Tuning an antibody Fv against a Nif11 domain-containing protein

The starting design is an antibody Fv whose heavy chain (HC) and light chain (LC) lie across a largely helical surface of a Nif11 domain-containing protein. All structures and outcomes here are computed predictions, untested by experiment.

Target sequence: MITRDTLASQLRDYLQRRITRAALVDWAEHAMMDEEFDNQDFETIREITGRLGLADVREFGLTWEDFEGYLSRLGYRAKVDVVQAS

Starting design: VH: QVQLLESGAELARPGASVKLSCKASGYTSSSQLVQWVRQRPGQGLEWIGAIHSDSSKTRYSQKFKGKATLTADTSSSTASMQLSSLASEDSAVYYCARGVFALGYWGQGTSVTVSS VL: DIQMTQSPSSLSASLGGKVTITCKANQDVYHMVAWYQHKPGKGPRLLIYYLNNLLSGISSRFSGSGSGRDYSFSISNLEPEDAATYYCLQLGGMQLTFGGGTKLEIK

Predicted complex (target, then binder):
């Protein structure tokens, strides 16, 4: 079952480089074709998941702002720390 | 750019089977989902089913269960559809397409003609 | 399966005019509707996904709207190249369903 939390975990894992863009797209394609979606927030969860299935198609590229917006709609915030590489 | 190259036209007898192929080329893409759609003469588009080529997991339209069998070979970037027990109603143009929305990358179509 | 009833099945319109095509589902599809253009001898072409998102490079003359079960697609300022058959597609269920199509002729 796809919930706001399982979706947010996929977004987090991608943004933290724990999964690749390819893995995120693959997960989203399987979810759209084969998974049940939580009735709570169904429209939001399904819309975001469907858009993730487009993420590596050149005509449908997603920006940082898009991902930040998705997390916000799911009840999350993203913070970025910039650290010195030394 | 991506191209989906479909196999050539098929002429078959009632009761026979045919196997159509669809090969992706042109660039690297992470999408492993291939969808199949048909159009009978004078009719609209009908979704047949989809295959995730990586896992070979399939989903079929209820109408095409038992008619269509989808397979994929990731080493050759080729997806295939076998149509069995052909009848005149199966005469159509068959398209392959890529991604959840069939994202603007469609094959040119393969004509299948079933005649006695 | 979710059924999509598309109307009208055909229409004619003049250059520079506007047309509207509708699709009605037998269940809620939660804005998960896409619109395609299909010309003979070519594969279908995605124009709009998820209600009103235009594919990159598609003219803003194309638009979509709707909610629940009722969805609309419009083409404004009609051009000769708009002559085609148009289809809705629903992705709200686990199986995909096209509408019956609308053949648009430009006079």

Numbering runs sequentially along each chain, not by an antibody scheme. HC loops meet target Glu29, His30, Met33 and Asp34 and reach target Leu54 and Val57. LC loops cover the target from Phe42 to Arg51, while LC Leu46, Tyr49 and Leu55 gather around target Phe60. Each trial mutates the best design so far, called the template.

Trial 1. Is HC Ser31Tyr/Leu33Lys with LC Tyr30Arg/Leu55Arg predicted to hurt binding?

Result: Yes, it is predicted to hurt, and the template stays. Originally, HC Ser31 hydrogen-bonds to target Glu29, HC Leu33 touches target Met33, LC Tyr30 lies against target Phe42 and Glu43, and LC Leu55 meets target Phe60. The variant cannot be placed reliably, so its contacts are unknown. Putting charges against hydrophobic partners may be costly, but no single mutation can be blamed.

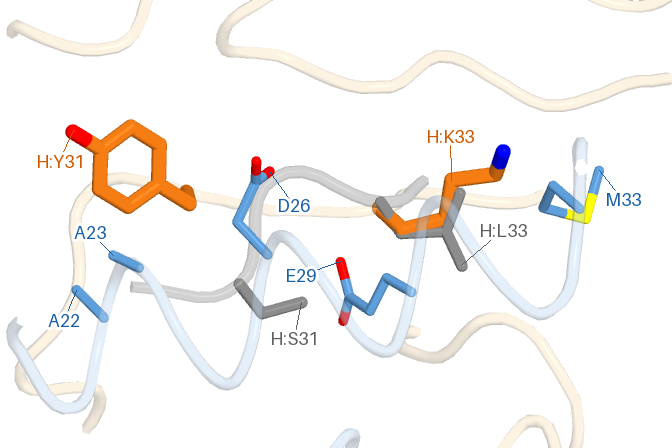
HC Ser31Tyr/Leu33Lys near target Asp26, Glu29 and Met33, with old side chains gray, new ones orange and target residues blue. These views use one predicted model apiece and draw its polar contacts as dashes; the discussion ignores those that don't recur across predictions.

Trial 2. Is LC Met32Phe/Tyr50His expected to bind less well than the template?

Result: No, much better binding is predicted, and this becomes the template. LC Met32 rests on target Arg46, whereas the phenylalanine spans target Glu43, Arg46 and Glu47. LC His50 gives up the tyrosine's contacts with target Gly50 and Arg51, stays against target Glu47 and hydrogen-bonds to target Glu43. HC Phe101 also gains target Glu47 and Arg51. A flat ring plausibly suits the carbon stems of these charged side chains while histidine serves a polar tip, though the credit belongs to the pair.

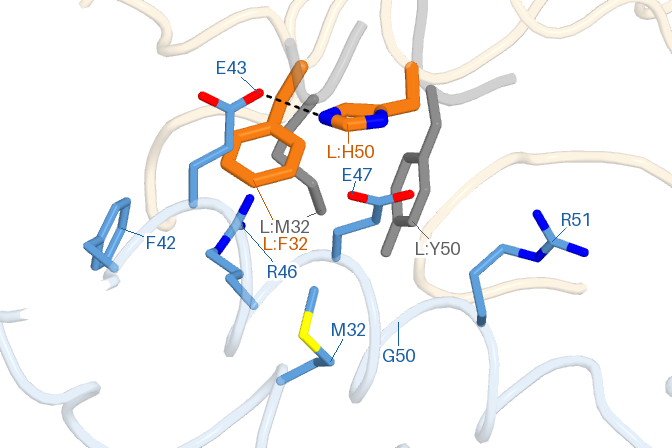
LC Met32Phe/Tyr50His with target Glu43, Arg46, Glu47, Gly50 and Arg51.

Trial 3. How would one characterise the modelled binding outcome of LC Phe32Leu?

Result: Severely impaired binding is predicted, so phenylalanine stays. Leucine loses the ring's contacts with target Glu43, Arg46 and Glu47 and only grazes target Met32. Farther away, HC His52 loses its hydrogen bond to target Asp26. This lone mutation suggests that hydrophobicity is not enough here, and that the broad ring helps seat the whole Fv.

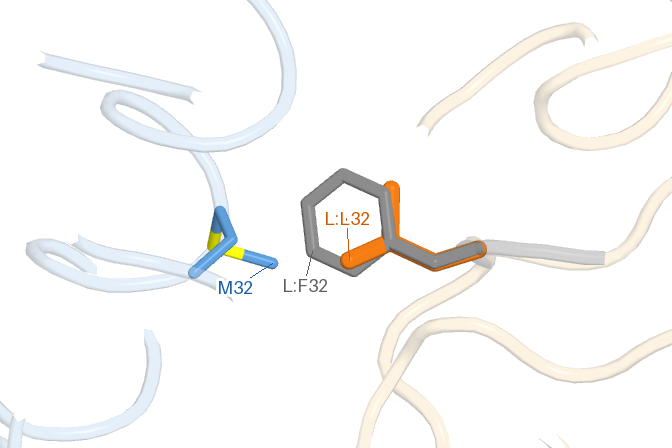
LC Phe32Leu near target Met32, with the old binder laid onto the new pose.

Trial 4. Is HC Tyr105Phe with LC Phe32Leu worth making?

Result: Probably not; binding is predicted to fall sharply, and the template stands. Without its hydroxyl, HC residue 105 loses a hydrogen bond to target Glu59, though it still touches target Val57 and Glu59 and adds Phe60. LC Leu32 reaches target Arg46 and Glu47 but not Glu43, which also loses its bond to LC His50. Given trial 3, the leucine could account for the fall by itself.

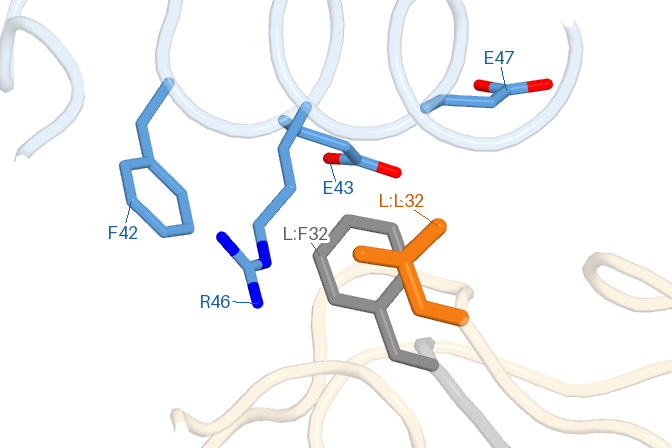
LC Phe32Leu with target Phe42, Glu43, Arg46 and Glu47.

Trial 5. Is predicted binding preserved in HC Ser29Trp/Ser31Arg/Thr58Ser/Phe101Leu?

Result: No, predicted binding is reduced, and none of the mutations is kept. HC Arg31 trades serine's hydrogen bond to target Glu29 for a salt bridge to target Asp26. HC Leu101 retains target Gly50 and Arg51 but loses Glu47 and Leu54. HC Trp29 finds no stable partner, and HC residue 58 remains peripheral. The new salt bridge may not repay the lost contacts, but the individual effects cannot be separated.

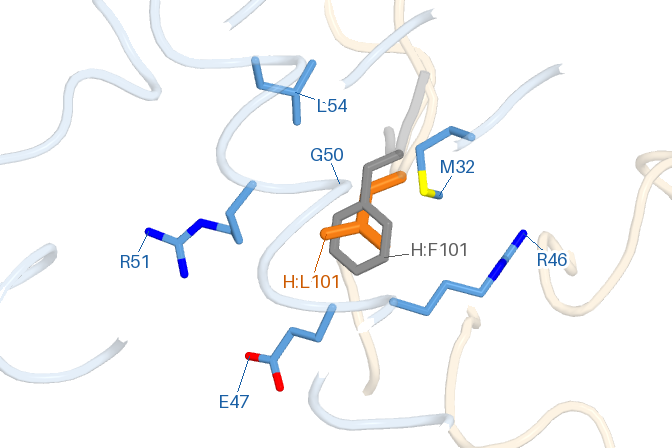
HC Phe101Leu with target Glu47, Gly50, Arg51 and Leu54.

Trial 6. Can one order LC Leu91Arg without worrying about losing predicted binding?

Result: No, binding is expected to drop steeply, and the template is retained. LC Leu91 hydrogen-bonds through its backbone to target Arg46. The variant yields no trustworthy arrangement, so the cause is uncertain, but a long, positive side chain beside that target arginine could both crowd and repel it.

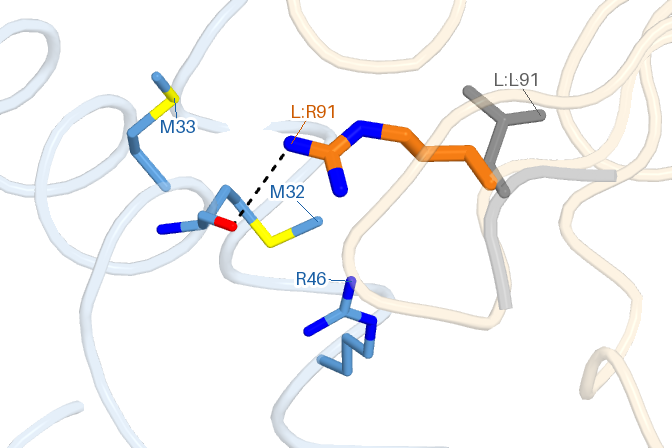
LC Leu91Arg with target Met32, Met33 and Arg46.

Trial 7. Is HC Tyr27His expected to hurt how the binder sticks to the target?

Result: No, no real effect is predicted, and the mutation is not carried forward. The tyrosine only brushes target Asp56 and Val57, and the histidine makes no lasting contact. LC Ser56 picks up target Glu59 without evident benefit. HC residue 27 seems too peripheral for this swap to matter.

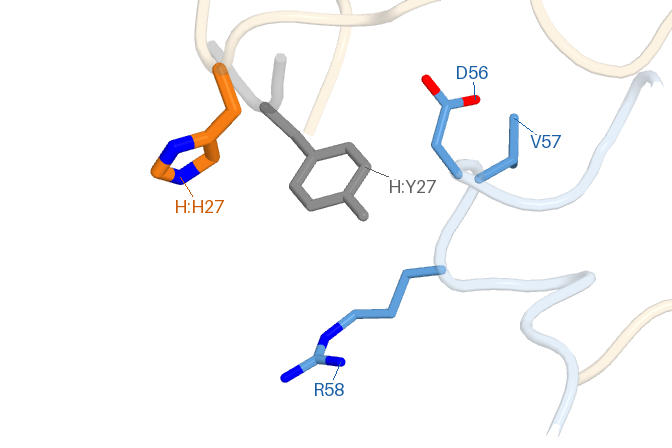
HC Tyr27His with target Asp56, Val57 and Arg58.

Trial 8. Is weaker binding expected from LC Tyr49Arg/Gly93Trp?

Result: Yes, far weaker binding is predicted, so the template stays. LC Tyr49 hydrogen-bonds to target Arg51 and leans on target Phe60, while LC Gly93 sits at the edge of target Arg46. The variant's placement is too uncertain to read. Repulsion from target Arg51 and crowding by tryptophan are both plausible, and either might suffice.

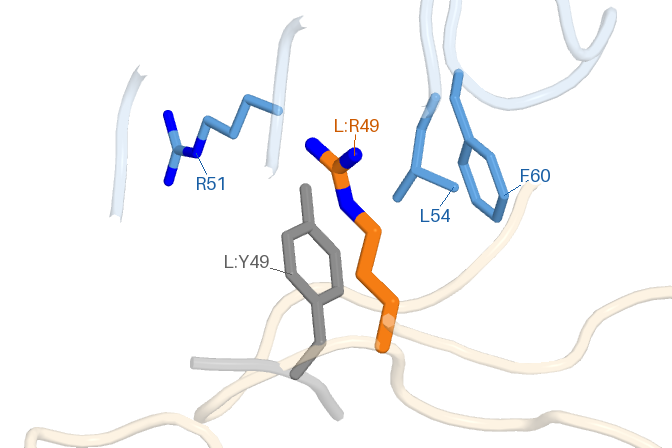
LC Tyr49Arg with target Arg51, Leu54 and Phe60.

Trial 9. What is the computed binding outcome of LC Asn53Trp?

Result: Modelled binding is greatly impaired, and asparagine stays. It scarcely reaches target Arg51, whereas tryptophan presses against target Arg51 and Leu54. Elsewhere, HC Phe101 exchanges target Glu47 for Met32, HC His52 loses its packing with target His30, and HC Asp54 with target Asp26. The bulky ring may win its local contacts by shifting the rest of the interface.

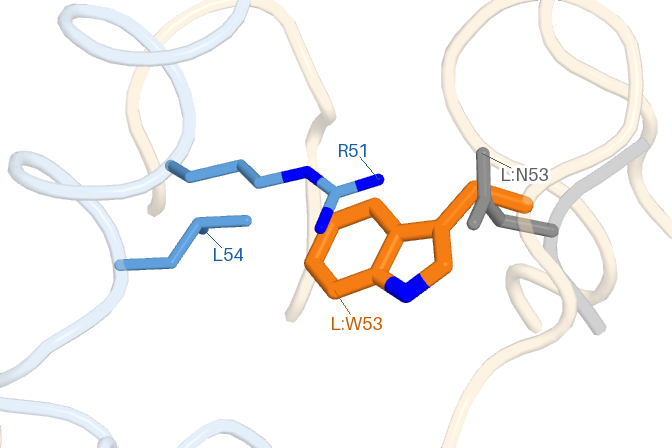
LC Asn53Trp with target Arg51 and Leu54.

Trial 10. Is HC Ser31Ile with LC Phe32Tyr worth a try?

Result: Probably not; a large fall in binding is predicted, and neither is kept. HC Ile31 loses serine's hydrogen bond to target Glu29 and finds no steady replacement. LC Tyr32 keeps target Arg46 and Glu47 and bonds to the latter's backbone, but leaves target Glu43. HC Arg98 gains salt bridges to target Glu29 and Asp56, while HC Ser30 loses target Ala22 and Asp56. Either mutation could be responsible.

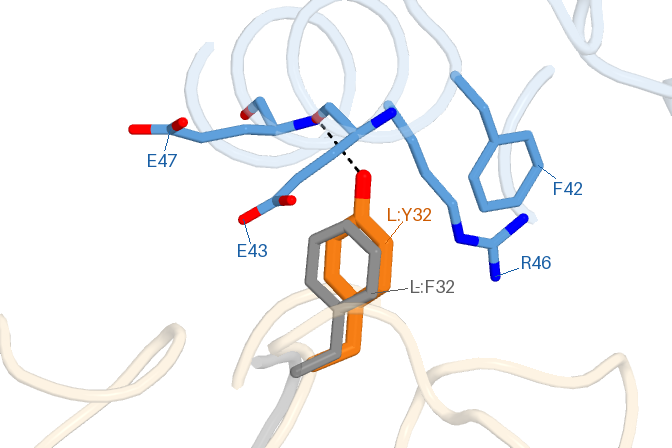
LC Phe32Tyr with target Phe42, Glu43, Arg46 and Glu47.

Trial 11. Is modelled binding preserved with HC Phe101Leu and LC Gly92Leu?

Result: Yes, it is predicted to be essentially preserved, and the template is unchanged. HC Leu101 loses target Glu47 but holds Gly50, Arg51 and Leu54. Where glycine hardly makes contact, LC Leu92 meets target Phe42 and Arg46 and hydrogen-bonds to the arginine through its backbone. Gain and loss may cancel, or both mutations may be nearly neutral.

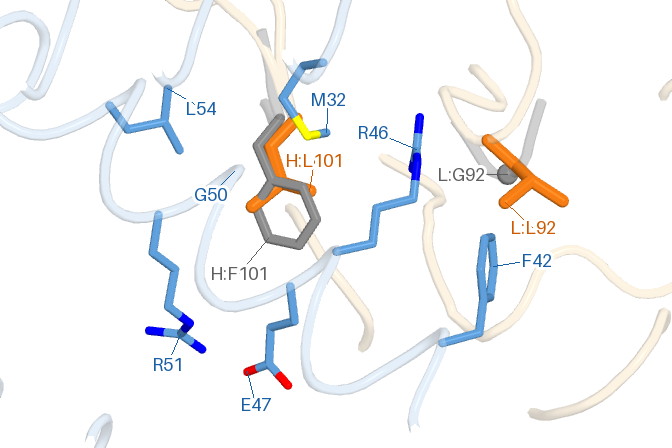
HC Phe101Leu and LC Gly92Leu with target Phe42, Arg46, Glu47, Arg51 and Leu54.

Trial 12. Can one order LC Leu91Ala without fear of losing predicted binding?

Result: Yes, binding is expected to improve, and this becomes the template. The backbone hydrogen bond to target Arg46 survives, since it needs no particular side chain, while HC Tyr105 loses its bond to target Glu59. The contacts do not explain the gain. A preference for a small side chain here would fit both this result and the arginine in trial 6.

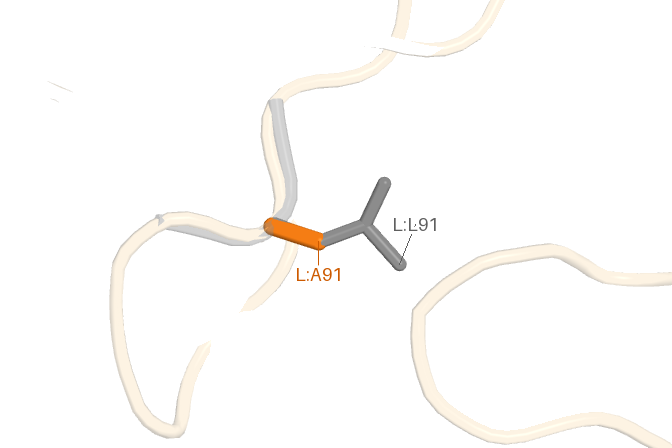
LC Leu91Ala, with no target residue close enough to be drawn.

Trial 13. Is HC Gln32Thr/Val100Ala/Phe101Tyr with LC Tyr30Leu expected to hurt binding?

Result: No, it is predicted to help, and all four enter the template. HC Tyr101 stays against target Met32, Glu47 and Gly50, leaves Leu54, and adds hydrogen bonds to the target backbone at Glu47 and Arg51. HC Ala100 keeps target Met32 but releases Gly53 and Leu54. HC Thr32 loses a backbone bond to target Glu29, and LC Leu30 keeps target Phe42. The tyrosine hydroxyl is an attractive explanation, adding polar anchoring to a ring already in place, but it is not tested alone.

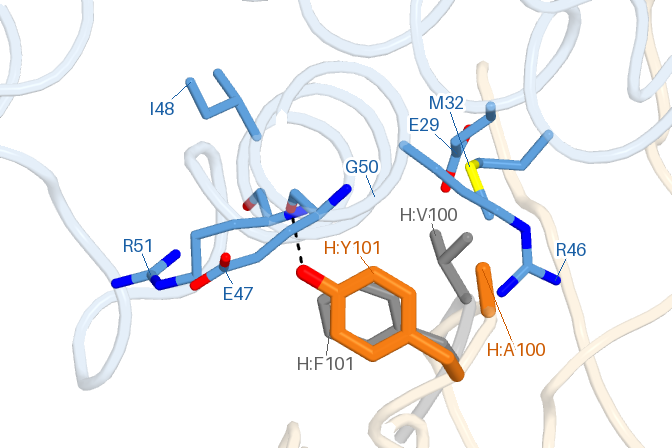
HC Val100Ala/Phe101Tyr with target Met32, Glu47, Gly50 and Arg51.

Trial 14. Is HC Lys57Ala/Gly99Arg expected to bind less well than the template?

Result: Yes, much weaker binding is predicted, and the template holds. HC Ala57 still touches target Met33 but forfeits lysine's salt bridge to target Asp34. Replacing a glycine that only skims target Leu54, HC Arg99 lies against that residue, pairs with target Glu29 and Asp56, and bonds to the backbone of target Gly53. Meanwhile, HC Ser31 and Leu33 lose hydrogen bonds to target Asp26 and Glu29, respectively. The arginine may disturb a site that HC Arg98 already serves, or the missing lysine may matter more.

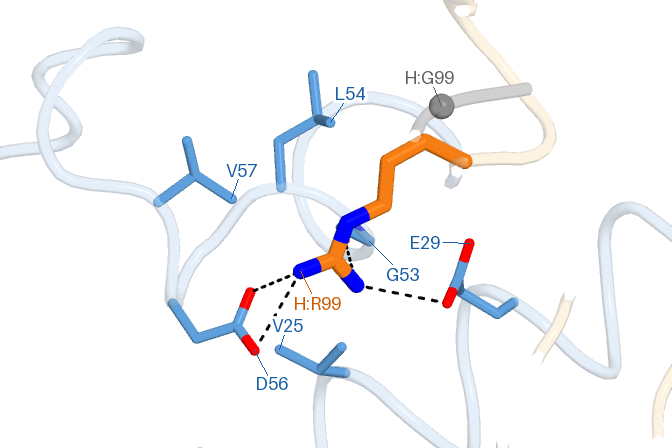
HC Gly99Arg with target Glu29, Gly53, Leu54 and Asp56.

Trial 15. How would one characterise modelled binding after HC Lys57Arg/Gly104Asn?

Result: It is predicted to be strongly impaired, and neither mutation is kept. HC Arg57 preserves the salt bridge to target Asp34 but leaves target Met33. HC Gly104 makes only glancing contact, whereas asparagine touches target Leu54 and Ala55 and hydrogen-bonds to target Asp56 and the Ala55 backbone. However, HC Tyr101 loses its bonds to the target backbone and its packing with target Glu47. Filling the glycine's space may displace this loop, though a cost from replacing the lysine is also possible.

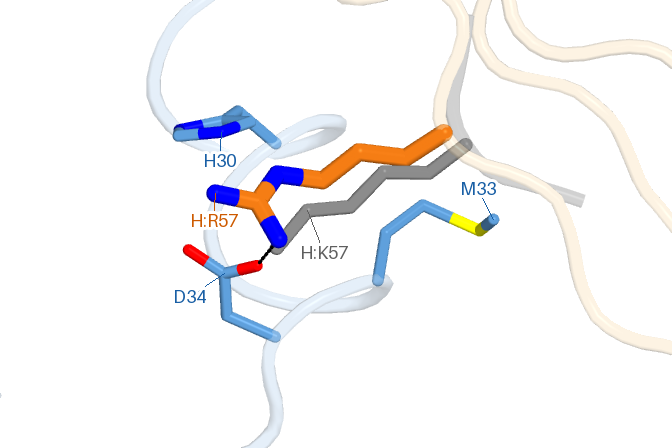
HC Lys57Arg with target His30, Met33 and Asp34.

The best design overall comes from trial 13 and is predicted to bind far better than the start. It carries HC Gln32Thr/Val100Ala/Phe101Tyr and LC Tyr30Leu/Met32Phe/Tyr50His/Leu91Ala.

Final design: VH: QVQLLESGAELARPGASVKLSCKASGYTSSSTLVQWVRQRPGQGLEWIGAIHSDSSKTRYSQKFKGKATLTADTSSSTASMQLSSLASEDSAVYYCARGAYALGYWGQGTSVTVSS VL: DIQMTQSPSSLSASLGGKVTITCKANQDVLHFVAWYQHKPGKGPRLLIYHLNNLLSGISSRFSGSGSGRDYSFSISNLEPEDAATYYCLQAGGMQLTFGGGTKLEIK

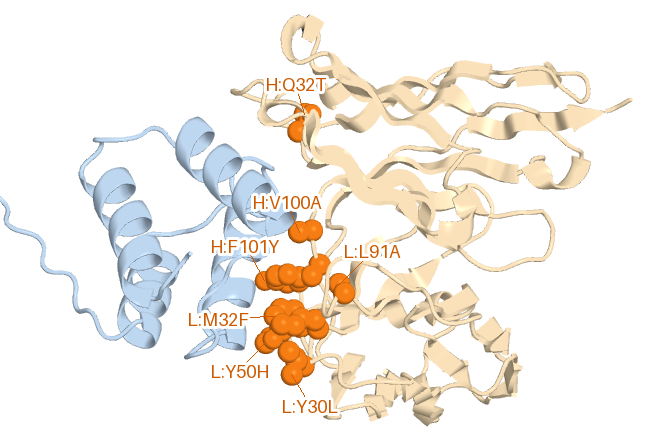
The final complex, with the target pale blue, the binder pale orange and side chains that differ from the start as orange spheres.

The predictions favor a close fit along the target helix bearing Glu43, Arg46 and Glu47. Single mutations give the clearest guidance: phenylalanine over leucine at LC 32, and small alanine at LC 91, whose backbone holds target Arg46. Histidine at LC 50, bonding to the target glutamates, and tyrosine at HC 101, bonding to the target backbone, are favored as parts of combinations.

Around this core, the favored design pairs HC Lys57, Arg59 and Arg98 with target Asp34, Glu35, and Glu29 plus Asp56, respectively. Polar HC Ser31 and His52 bond to target Asp26, and leucines at HC 33 and at LC 46 and 55 cover target Met33 and Phe60. The predictions disfavor arginine at LC 91 and tryptophan at LC 53. Less certainly, they warn against charges facing the hydrophobic patches and against enlarging the glycines at HC 99, HC 104 or LC 93. A new contact is worth judging by what it displaces elsewhere.